# Point mutations in a nanobody against a fungal cytochrome b5 domain

Target, a cytochrome b5 heme-binding domain-containing protein from Fungi incertae sedis: MSAAATKEYTAAELSKYDGSDPSLPIYVAIKGDVFDVSTKPDSYGKGAGYNCFAGKDASRALGMSSLKLEDCVADYSTLTEKELETLDQWHAFFSKRYSIIGKVVA

Starting nanobody (VHH): AVQLQASGGGFVQPGGSLRLSCAASGFTSRILLMGWFRQAPGKEREFVSYIDSEGIMRYYEDSVKGRFTISRDNSKNTVYLQMNSLRAEDTATYYCAAILEGGQVTENWAGAYWGQGTQVTVSS

Predicted complex (target, then binder):
Amino acid sequence: MSAAATKEYTAAELSKYDGSDPSLPIYVAIKGDVFDVSTKPDSYGKGAGYNCFAGKDASRALGMSSLKLEDCVADYSTLTEKELETLDQWHAFFSKRYSIIGKVVA
Amino acid sequence: AVQLQASGGGFVQPGGSLRLSCAASGFTSRILLMGWFRQAPGKEREFVSYIDSEGIMRYYEDSVKGRFTISRDNSKNTVYLQMNSLRAEDTATYYCAAILEGGQVTENWAGAYWGQGTQVTVSS
């Protein structure tokens, strides 16, 4: 038996899990937590409506309610109080539906 | 067949209000996002607002923030756009669009399903 070690993901490592390789799982990072969203390829898979978040830290984008790739970055220090509430709602939503399987690192 | 039926447009004076509806039917999978775009004569179609299936993601183009409110009734697969404090520059054809789970989507929602639009005219 092993204690579950927290796996660490750089942006480069995380980017492999963007739905482009069907043999790999699909991950989305939010507020430093890496979520496995592989059960929802119709939402996060290649070409799907939320694919812009796949393989990326979507924290700023989700707070902004943005679907733009340039907003899929970990640094959410620029979010307003209302945008932070939105980000927290998404983190709570993901936490109810998906497993956290690691953390994002620099 | 997937259909989006937009309604609720009309003529209104500046400062007035209108409520647009977009009813979705014929879908075989869940609607991921629904939104509104608008196009004035001689201009490019521009984004107005969208809402996700959970109501968490509600996003507005800057010029309509505080005046327009997007909402949805999932029991009817219908999205609404409440437009208050209308201005002459809001005059346009308003189109609703939907992105489905499993659908293919590109920039500016090019792969989305689009309704036929409803005319909004704001004039004295």
């Amino acid at each position: 038996m092993s204690a579950a070690a927290t796996k660490e993901y750089t942006a480069a490592e995380l980017s492999k899990y963007d739905g482009s390789d069907p043999s790999l799982p699909i991950y989305v990072a939010i507020k430093g937590d890496v979520f496995d969203v592989s059960t929802k390829p119709d939402s996060y898979g290649k070409g799907a409506g939320y694919n812009c978040f796949a393989g990326k830290d979507a924290s700023r984008a989700l707070g902004m309610s943005s679907l733009k790739l340039e907003d899929c970055v970990a640094d959410y220090s620029t979010l307003t109080e209302k945008e932070l509430e939105t980000l927290d709602q998404w983190h709570a939503f993901f936490s109810k539906r998906y497993s956290i399987i690691g953390k994002v690192v620099a | 067949a997937v259909q989006l039926q937009a309604s609720g447009g009309g003529f209104v004076q500046p400062g007035g209000s209108l409520r647009l509806s977009c009813a979705a039917s014929g879908f075989t999978s869940r609607i991921l996002l629904m939104g509104w775009f608008r196009q004035a004569p001689g201009k490019e179609r521009e984004f107005v607002s969208y809402i996700d299936s959970e109501g968490i993601m509600r996003y507005y183009e800057d010029s309509v923030k505080g005046r327009f409110t997007i909402s949805r009734d999932n029991s009817k697969n219908t999205v609404y756009l409440q437009m208050n404090s209308l201005r002459a520059e809001d005059t346009a054809t308003y189109y609703c669009a939907a992105i489905l789970e499993g659908g293919q989507v590109t920039e500016n929602w090019a792969g989305a399903y689009w309704g036929q639009g409803t005319q909004v005219t704001v004039s004295s």

The site on the target includes a stretch from Asp42 to Tyr50, a loop from Ser65 to Leu67, and the helix-borne aromatic residues Phe53, Trp90 and Phe93. Of the nanobody's binding loops, CDR1 lies against target Gly49 and Tyr50, CDR2 covers Ser65, Leu67 and the helical aromatics, and CDR3 runs along Asp42, Ser43 and Gly47.

All structures and effects reported here come from computational prediction, not measurement. Each mutant is compared with the parent sequence, the best design up to that point. Residues are numbered sequentially along each chain, not by an antibody scheme.

## 1. Tryptophan 109 to valine

Mutating tryptophan 109 to valine in CDR3 lowers predicted affinity. Trp109 has no steady contact with the target, yet the mutant cannot be placed with confidence. The large ring may support the loop's conformation, though the contacts do not establish this.

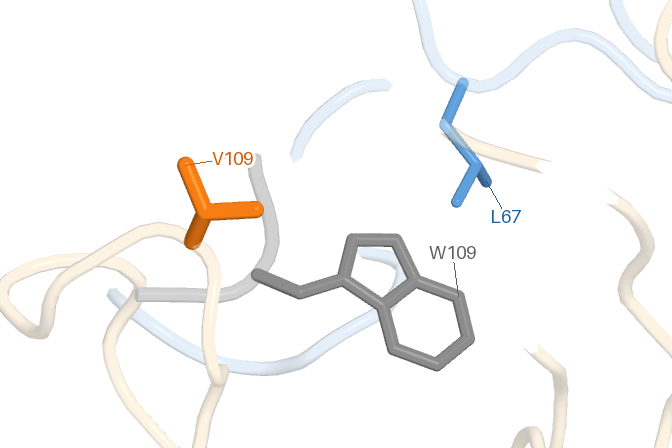
Tryptophan 109 (gray) to valine (orange), overlaid on the parent's pose, with target Leu67 (blue). These views use one predicted model apiece and draw its polar contacts as dashes; the discussion ignores those that don't recur across predictions.

## 2. Glutamine 104 to arginine

Predicted affinity is essentially unchanged by glutamine 104 to arginine in CDR3. Both side chains rest against target Gly47, and arginine adds a hydrogen bond to the backbone of target Lys46. That bond brings no evident benefit, and glutamine stays.

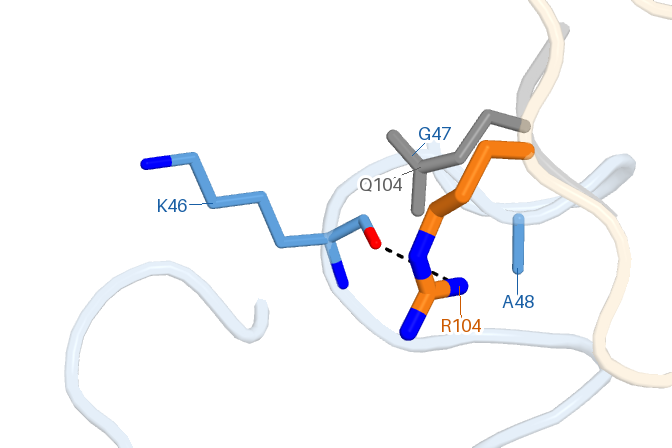
Glutamine 104 to arginine, with target Lys46, Gly47 and Ala48.

## 3. Leucine 33 to tryptophan

The CDR1 mutant leucine 33 to tryptophan has lower predicted affinity. Leu33 sits against the ring of target Tyr50, whereas the mutant has no reliable binding pose. The much larger indole probably does not fit the same space.

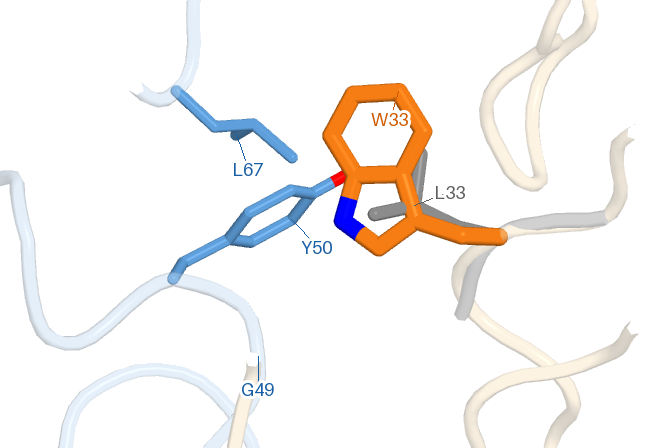
Leucine 33 to tryptophan, overlaid on the parent's pose, with target Gly49, Tyr50 and Leu67.

## 4. Tyrosine 50 to serine

Predicted affinity is far lower when nanobody tyrosine 50, in CDR2, becomes serine. The tyrosine hydrogen-bonds to the backbone of target Ser65 and lies against Leu67, and without it the modelled complex is uncertain. Serine keeps a hydroxyl but likely lacks the reach and nonpolar surface for these roles.

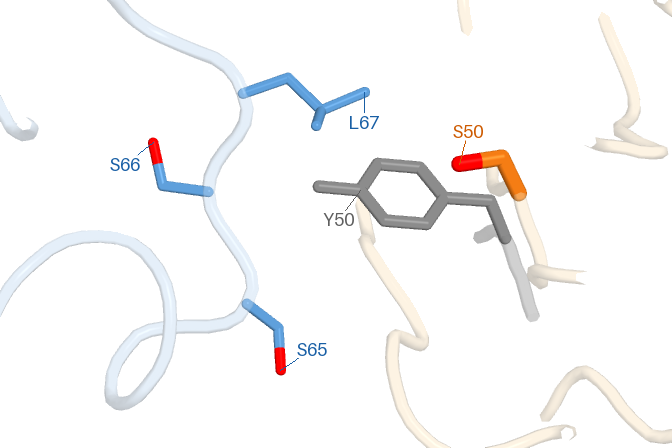
Nanobody tyrosine 50 to serine, with target Ser65, Ser66 and Leu67.

## 5. Valine 105 to serine

Valine 105 to serine in CDR3 leaves predicted affinity about the same and is not kept. Either residue forms a main-chain hydrogen bond with the backbone of target Gly47. The side chain takes no part in that bond, which may explain the tolerance.

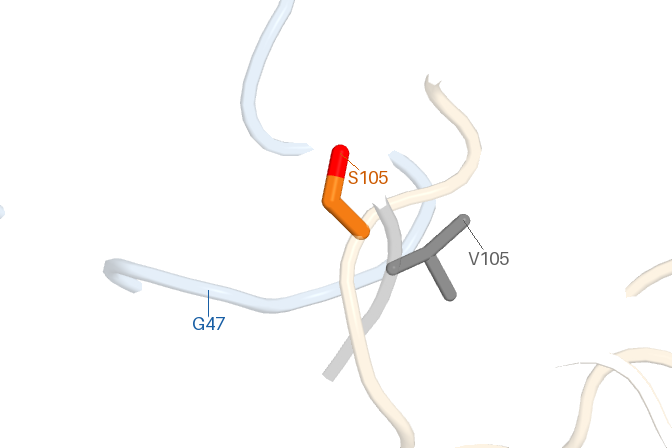
Valine 105 to serine, with target Gly47.

## 6. Glycine 102 to alanine

With glycine 102 to alanine in CDR3, predicted affinity is much lower. Gly102 bonds backbone to backbone with target Asp42, and the mutant finds no dependable placement. This close approach may leave no room for a methyl group, or may need backbone angles that favor glycine.

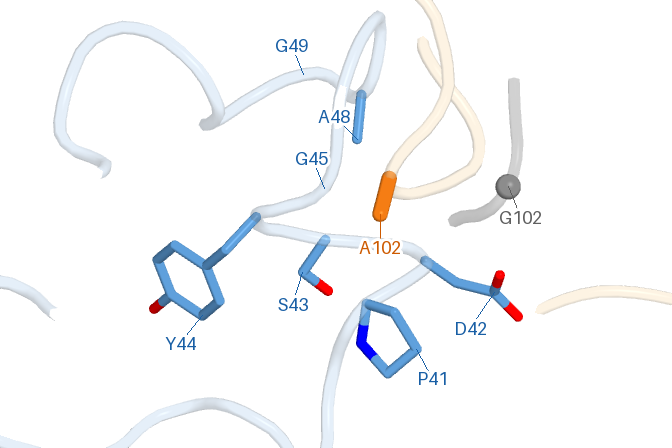
Glycine 102 to alanine, overlaid on the parent's pose, with target Pro41 through Gly45, Ala48 and Gly49.

## 7. Glutamate 101 to histidine

Changing glutamate 101 to histidine in CDR3 gives lower predicted affinity. Glu101 hydrogen-bonds to target Ser43, while the mutant's pose is too uncertain to assign contacts. A rigid ring may suit this polar patch less well than a flexible chain.

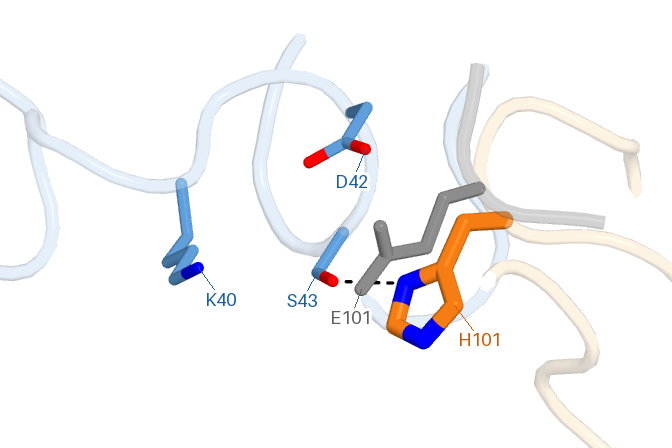
Glutamate 101 to histidine, with target Lys40, Asp42 and Ser43.

## 8. Aspartate 52 to asparagine

Mutating aspartate 52 to asparagine in CDR2 gives higher predicted affinity, and this mutant becomes the parent sequence. Asn52 keeps the contact with target Trp90 and adds a hydrogen bond to target Tyr50. A neutral amide is plausibly easier to bury among aromatic rings than a carboxylate, and it can donate hydrogen bonds as well as accept them.

Elsewhere, nanobody Met57 gains contact with target Tyr50. In CDR3, a backbone bond from Gly103 to target Gly49 appears, and the one from Val105 to target Gly47 is lost.

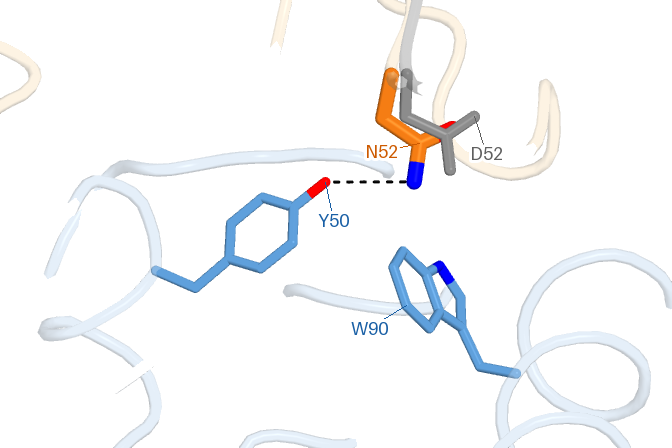
Aspartate 52 to asparagine, with target Tyr50 and Trp90.

## 9. Isoleucine 56 to leucine

Predicted affinity is lower for isoleucine 56 to leucine in CDR2. Both isomers touch target Trp90 and Phe93, so the contacts do not explain the difference. Isoleucine branches closer to the backbone and may fit these rings more snugly.

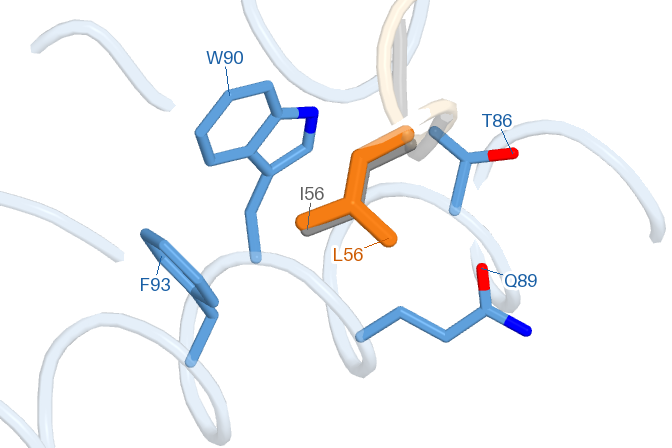
Isoleucine 56 to leucine, with target Thr86, Gln89, Trp90 and Phe93.

## 10. Glutamate 101 to lysine

The CDR3 mutant glutamate 101 to lysine has higher predicted affinity, and the mutation is carried forward with Asn52. In the parent sequence, Glu101 forms a salt bridge with target Lys40, whereas Lys101 lies against target Asp42. No new salt bridge is modelled, but a positive charge may complement that acidic residue. Histidine, shorter and mostly neutral, would not be expected to do the same.

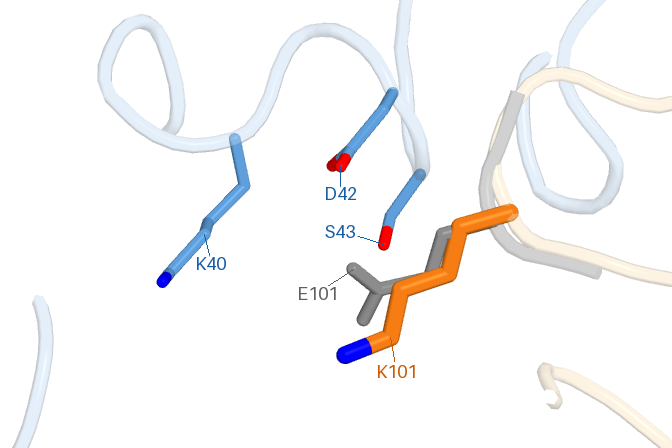
Glutamate 101 to lysine, with target Lys40, Asp42 and Ser43.

## 11. Isoleucine 56 to leucine alongside Lys101

Isoleucine 56 to leucine, repeated in the new parent sequence, again lowers predicted affinity. Contact with target Trp90 and Phe93 persists as before. The preference for isoleucine thus holds with either charge at position 101, consistent with a local effect of shape.

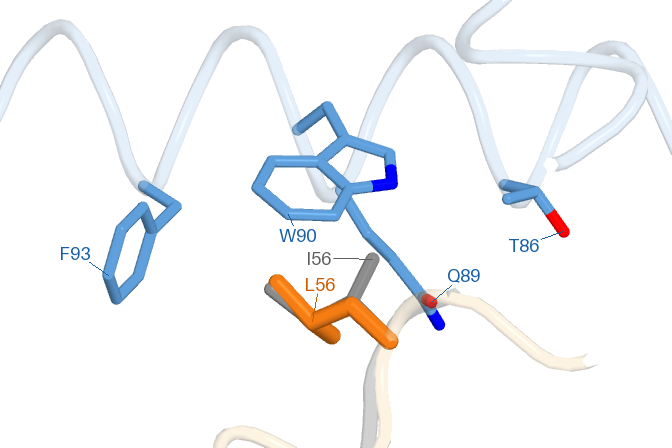
Isoleucine 56 to leucine, with target Thr86, Gln89, Trp90 and Phe93.

## 12. Tyrosine 59 to serine

With tyrosine 59 to serine in CDR2, predicted affinity is lower. The tyrosine covers target Ser65 and Ser66, while serine only grazes Ser65. Nanobody Tyr50 also loses a hydrogen bond to the backbone of target Leu67, although Val105 in CDR3 gains contact with that leucine. A broad ring at position 59 probably helps seat CDR2 on this target loop.

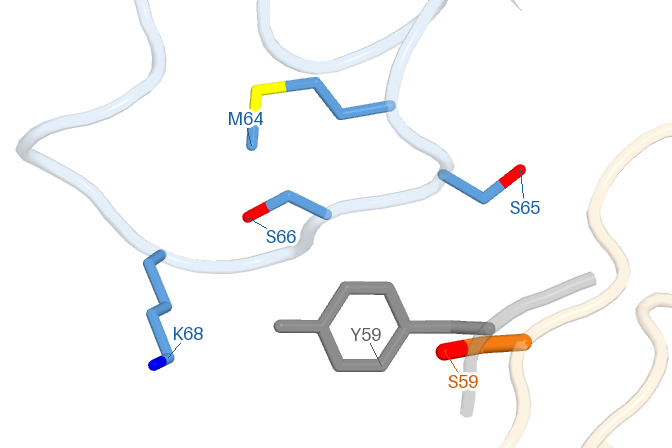
Tyrosine 59 to serine, with target Met64, Ser65, Ser66 and Lys68.

## 13. Tryptophan 109 to phenylalanine

Predicted affinity is far lower after tryptophan 109 to phenylalanine. Trp109 still makes no consistent target contact, and as with valine, replacing it leaves the pose unresolved. An aromatic ring alone appears insufficient, which suggests a structural role for the full indole.

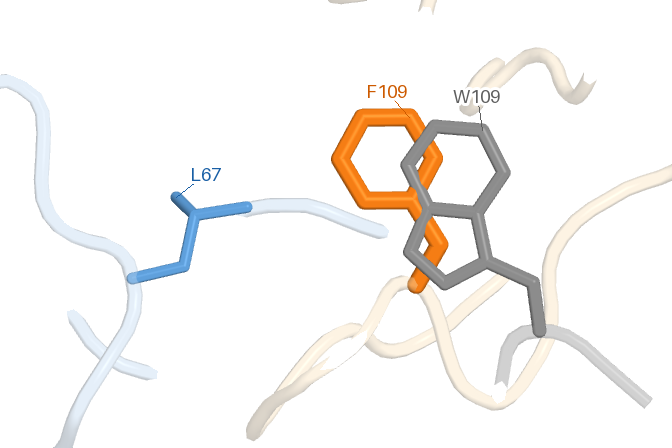
Tryptophan 109 to phenylalanine, with target Leu67.

## 14. Methionine 57 to leucine

Changing methionine 57 to leucine in CDR2 lowers predicted affinity sharply. Met57 nestles among target Tyr50, Phe53, Ser65, Leu67 and Trp90. Leucine loses Phe53 and Leu67, and nanobody Asn52 no longer meets target Trp90. Methionine's long, unbranched chain seems to reach parts of this largely hydrophobic pocket that leucine cannot.

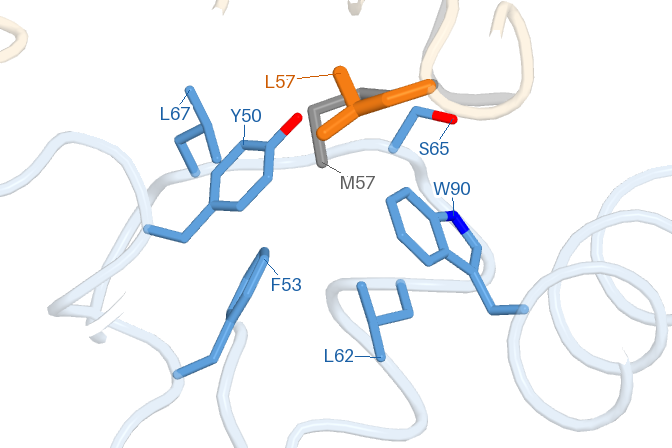
Methionine 57 to leucine, with target Tyr50, Phe53, Leu62, Ser65, Leu67 and Trp90.

## 15. Tyrosine 59 to tryptophan

Predicted affinity is higher for tyrosine 59 to tryptophan, which joins Asn52 and Lys101 in the parent sequence. Trp59 stays against target Ser65 but gives up Ser66, so its own contacts do not account for the gain.

The change may act partly through CDR3. There, Gln104 trades its main-chain bond to target Gly47 for packing against that residue and a hydrogen bond to the backbone of target Lys46. Nanobody Val105 regains its backbone bond to Gly47, and both it and Gly103 lose their contacts with target Gly49.

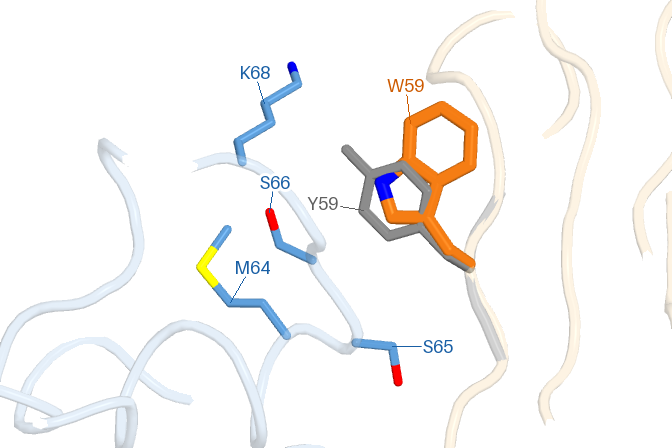
Tyrosine 59 to tryptophan, with target Met64, Ser65, Ser66 and Lys68.

## 16. Glycine 102 to histidine

Glycine 102 to histidine yields far lower predicted affinity. The parent retains the backbone bond from Gly102 to target Asp42, but the mutant cannot be positioned reliably. Together with the alanine result, this suggests that small and large side chains alike disturb the position.

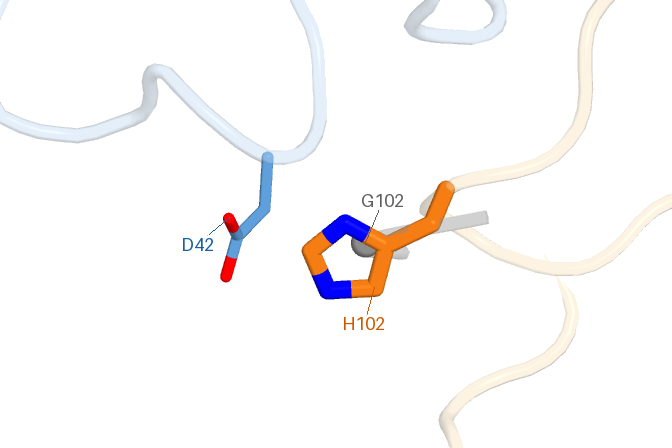
Glycine 102 to histidine, with target Asp42.

## 17. Glutamine 104 to methionine

The mutant glutamine 104 to methionine has much lower predicted affinity. Methionine still touches target Gly47 but loses the hydrogen bond to the Lys46 backbone, and nanobody Asn52 loses contact with target Trp90. Since arginine is tolerated in an earlier parent, the position may prefer a polar side chain able to donate a hydrogen bond.

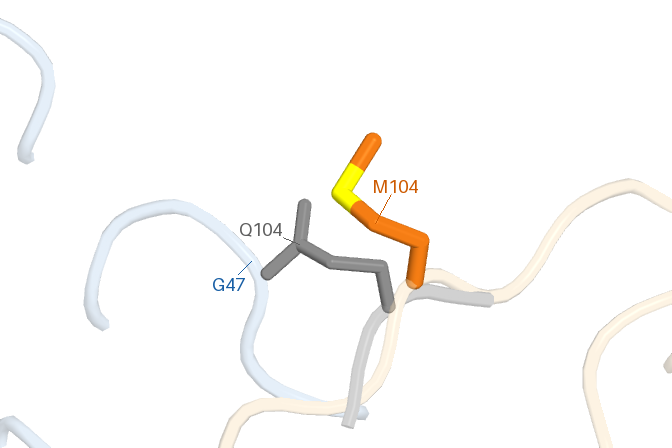
Glutamine 104 to methionine, with the parent overlaid on the mutant's pose beside target Gly47.

## 18. Leucine 32 to asparagine

Mutating leucine 32 to asparagine in CDR1 greatly lowers predicted affinity. Leu32 rests on target Gly49 and Tyr50, and no trustworthy pose emerges for the mutant. Asparagine is broadly similar in size but polar, so the likely cost is the loss of nonpolar packing.

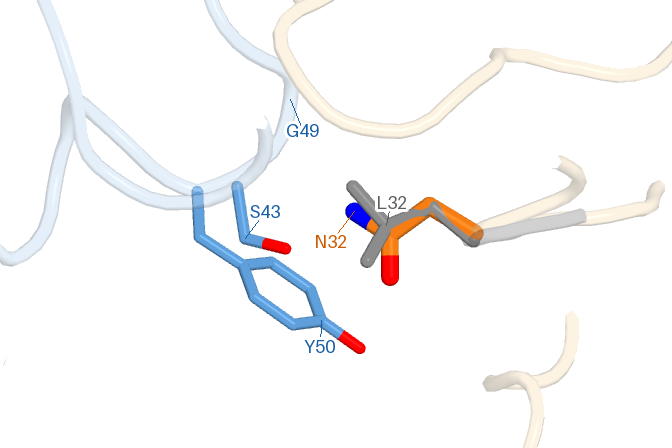
Leucine 32 to asparagine, overlaid on the parent's pose, with target Ser43, Gly49 and Tyr50.

## The final design and the target's preferences

The best design combines aspartate 52 to asparagine, tyrosine 59 to tryptophan and glutamate 101 to lysine. Its predicted affinity is far higher than that of the starting nanobody, and its interface is modelled with confidence.

Final sequence: AVQLQASGGGFVQPGGSLRLSCAASGFTSRILLMGWFRQAPGKEREFVSYINSEGIMRWYEDSVKGRFTISRDNSKNTVYLQMNSLRAEDTATYYCAAILKGGQVTENWAGAYWGQGTQVTVSS

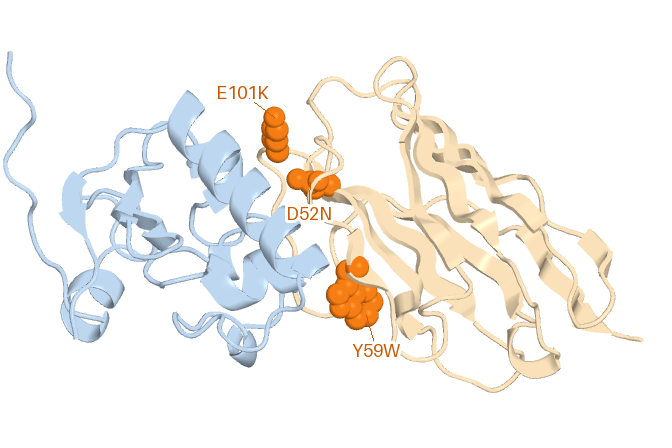
The whole final complex, with the target pale blue, the nanobody pale orange and the changed side chains Asn52, Trp59 and Lys101 as orange spheres.

Against the target's aromatic residues, the predictions favor nonpolar side chains of particular shapes: Leu32 and Leu33 on target Tyr50, Ile56 on target Trp90 and Phe93, and flexible Met57 reaching target Phe53 and Leu67. Beside these, nanobody position 52 does better with a neutral amide than an acid. The target loop from Ser65 to Leu67 is best met by large aromatics, with a hydrogen-bonding tyrosine at nanobody position 50 and tryptophan at 59.

In CDR3, which mainly engages the target's backbone, the predictions favor lysine at 101, glycine at 102 and a polar donor such as glutamine at 104. Position 105 accepts valine or serine, and Trp109 is best retained despite having no steady target contact. The predictions disfavor adding a side chain at 102, histidine at 101, methionine at 104, extra bulk at 33, polarity at 32, and smaller replacements for the rings at 50, 59 and 109. Even a conservative switch to leucine at 56 or 57 lowers predicted affinity, so hydrophobicity alone appears to be a poor guide to fit at this site.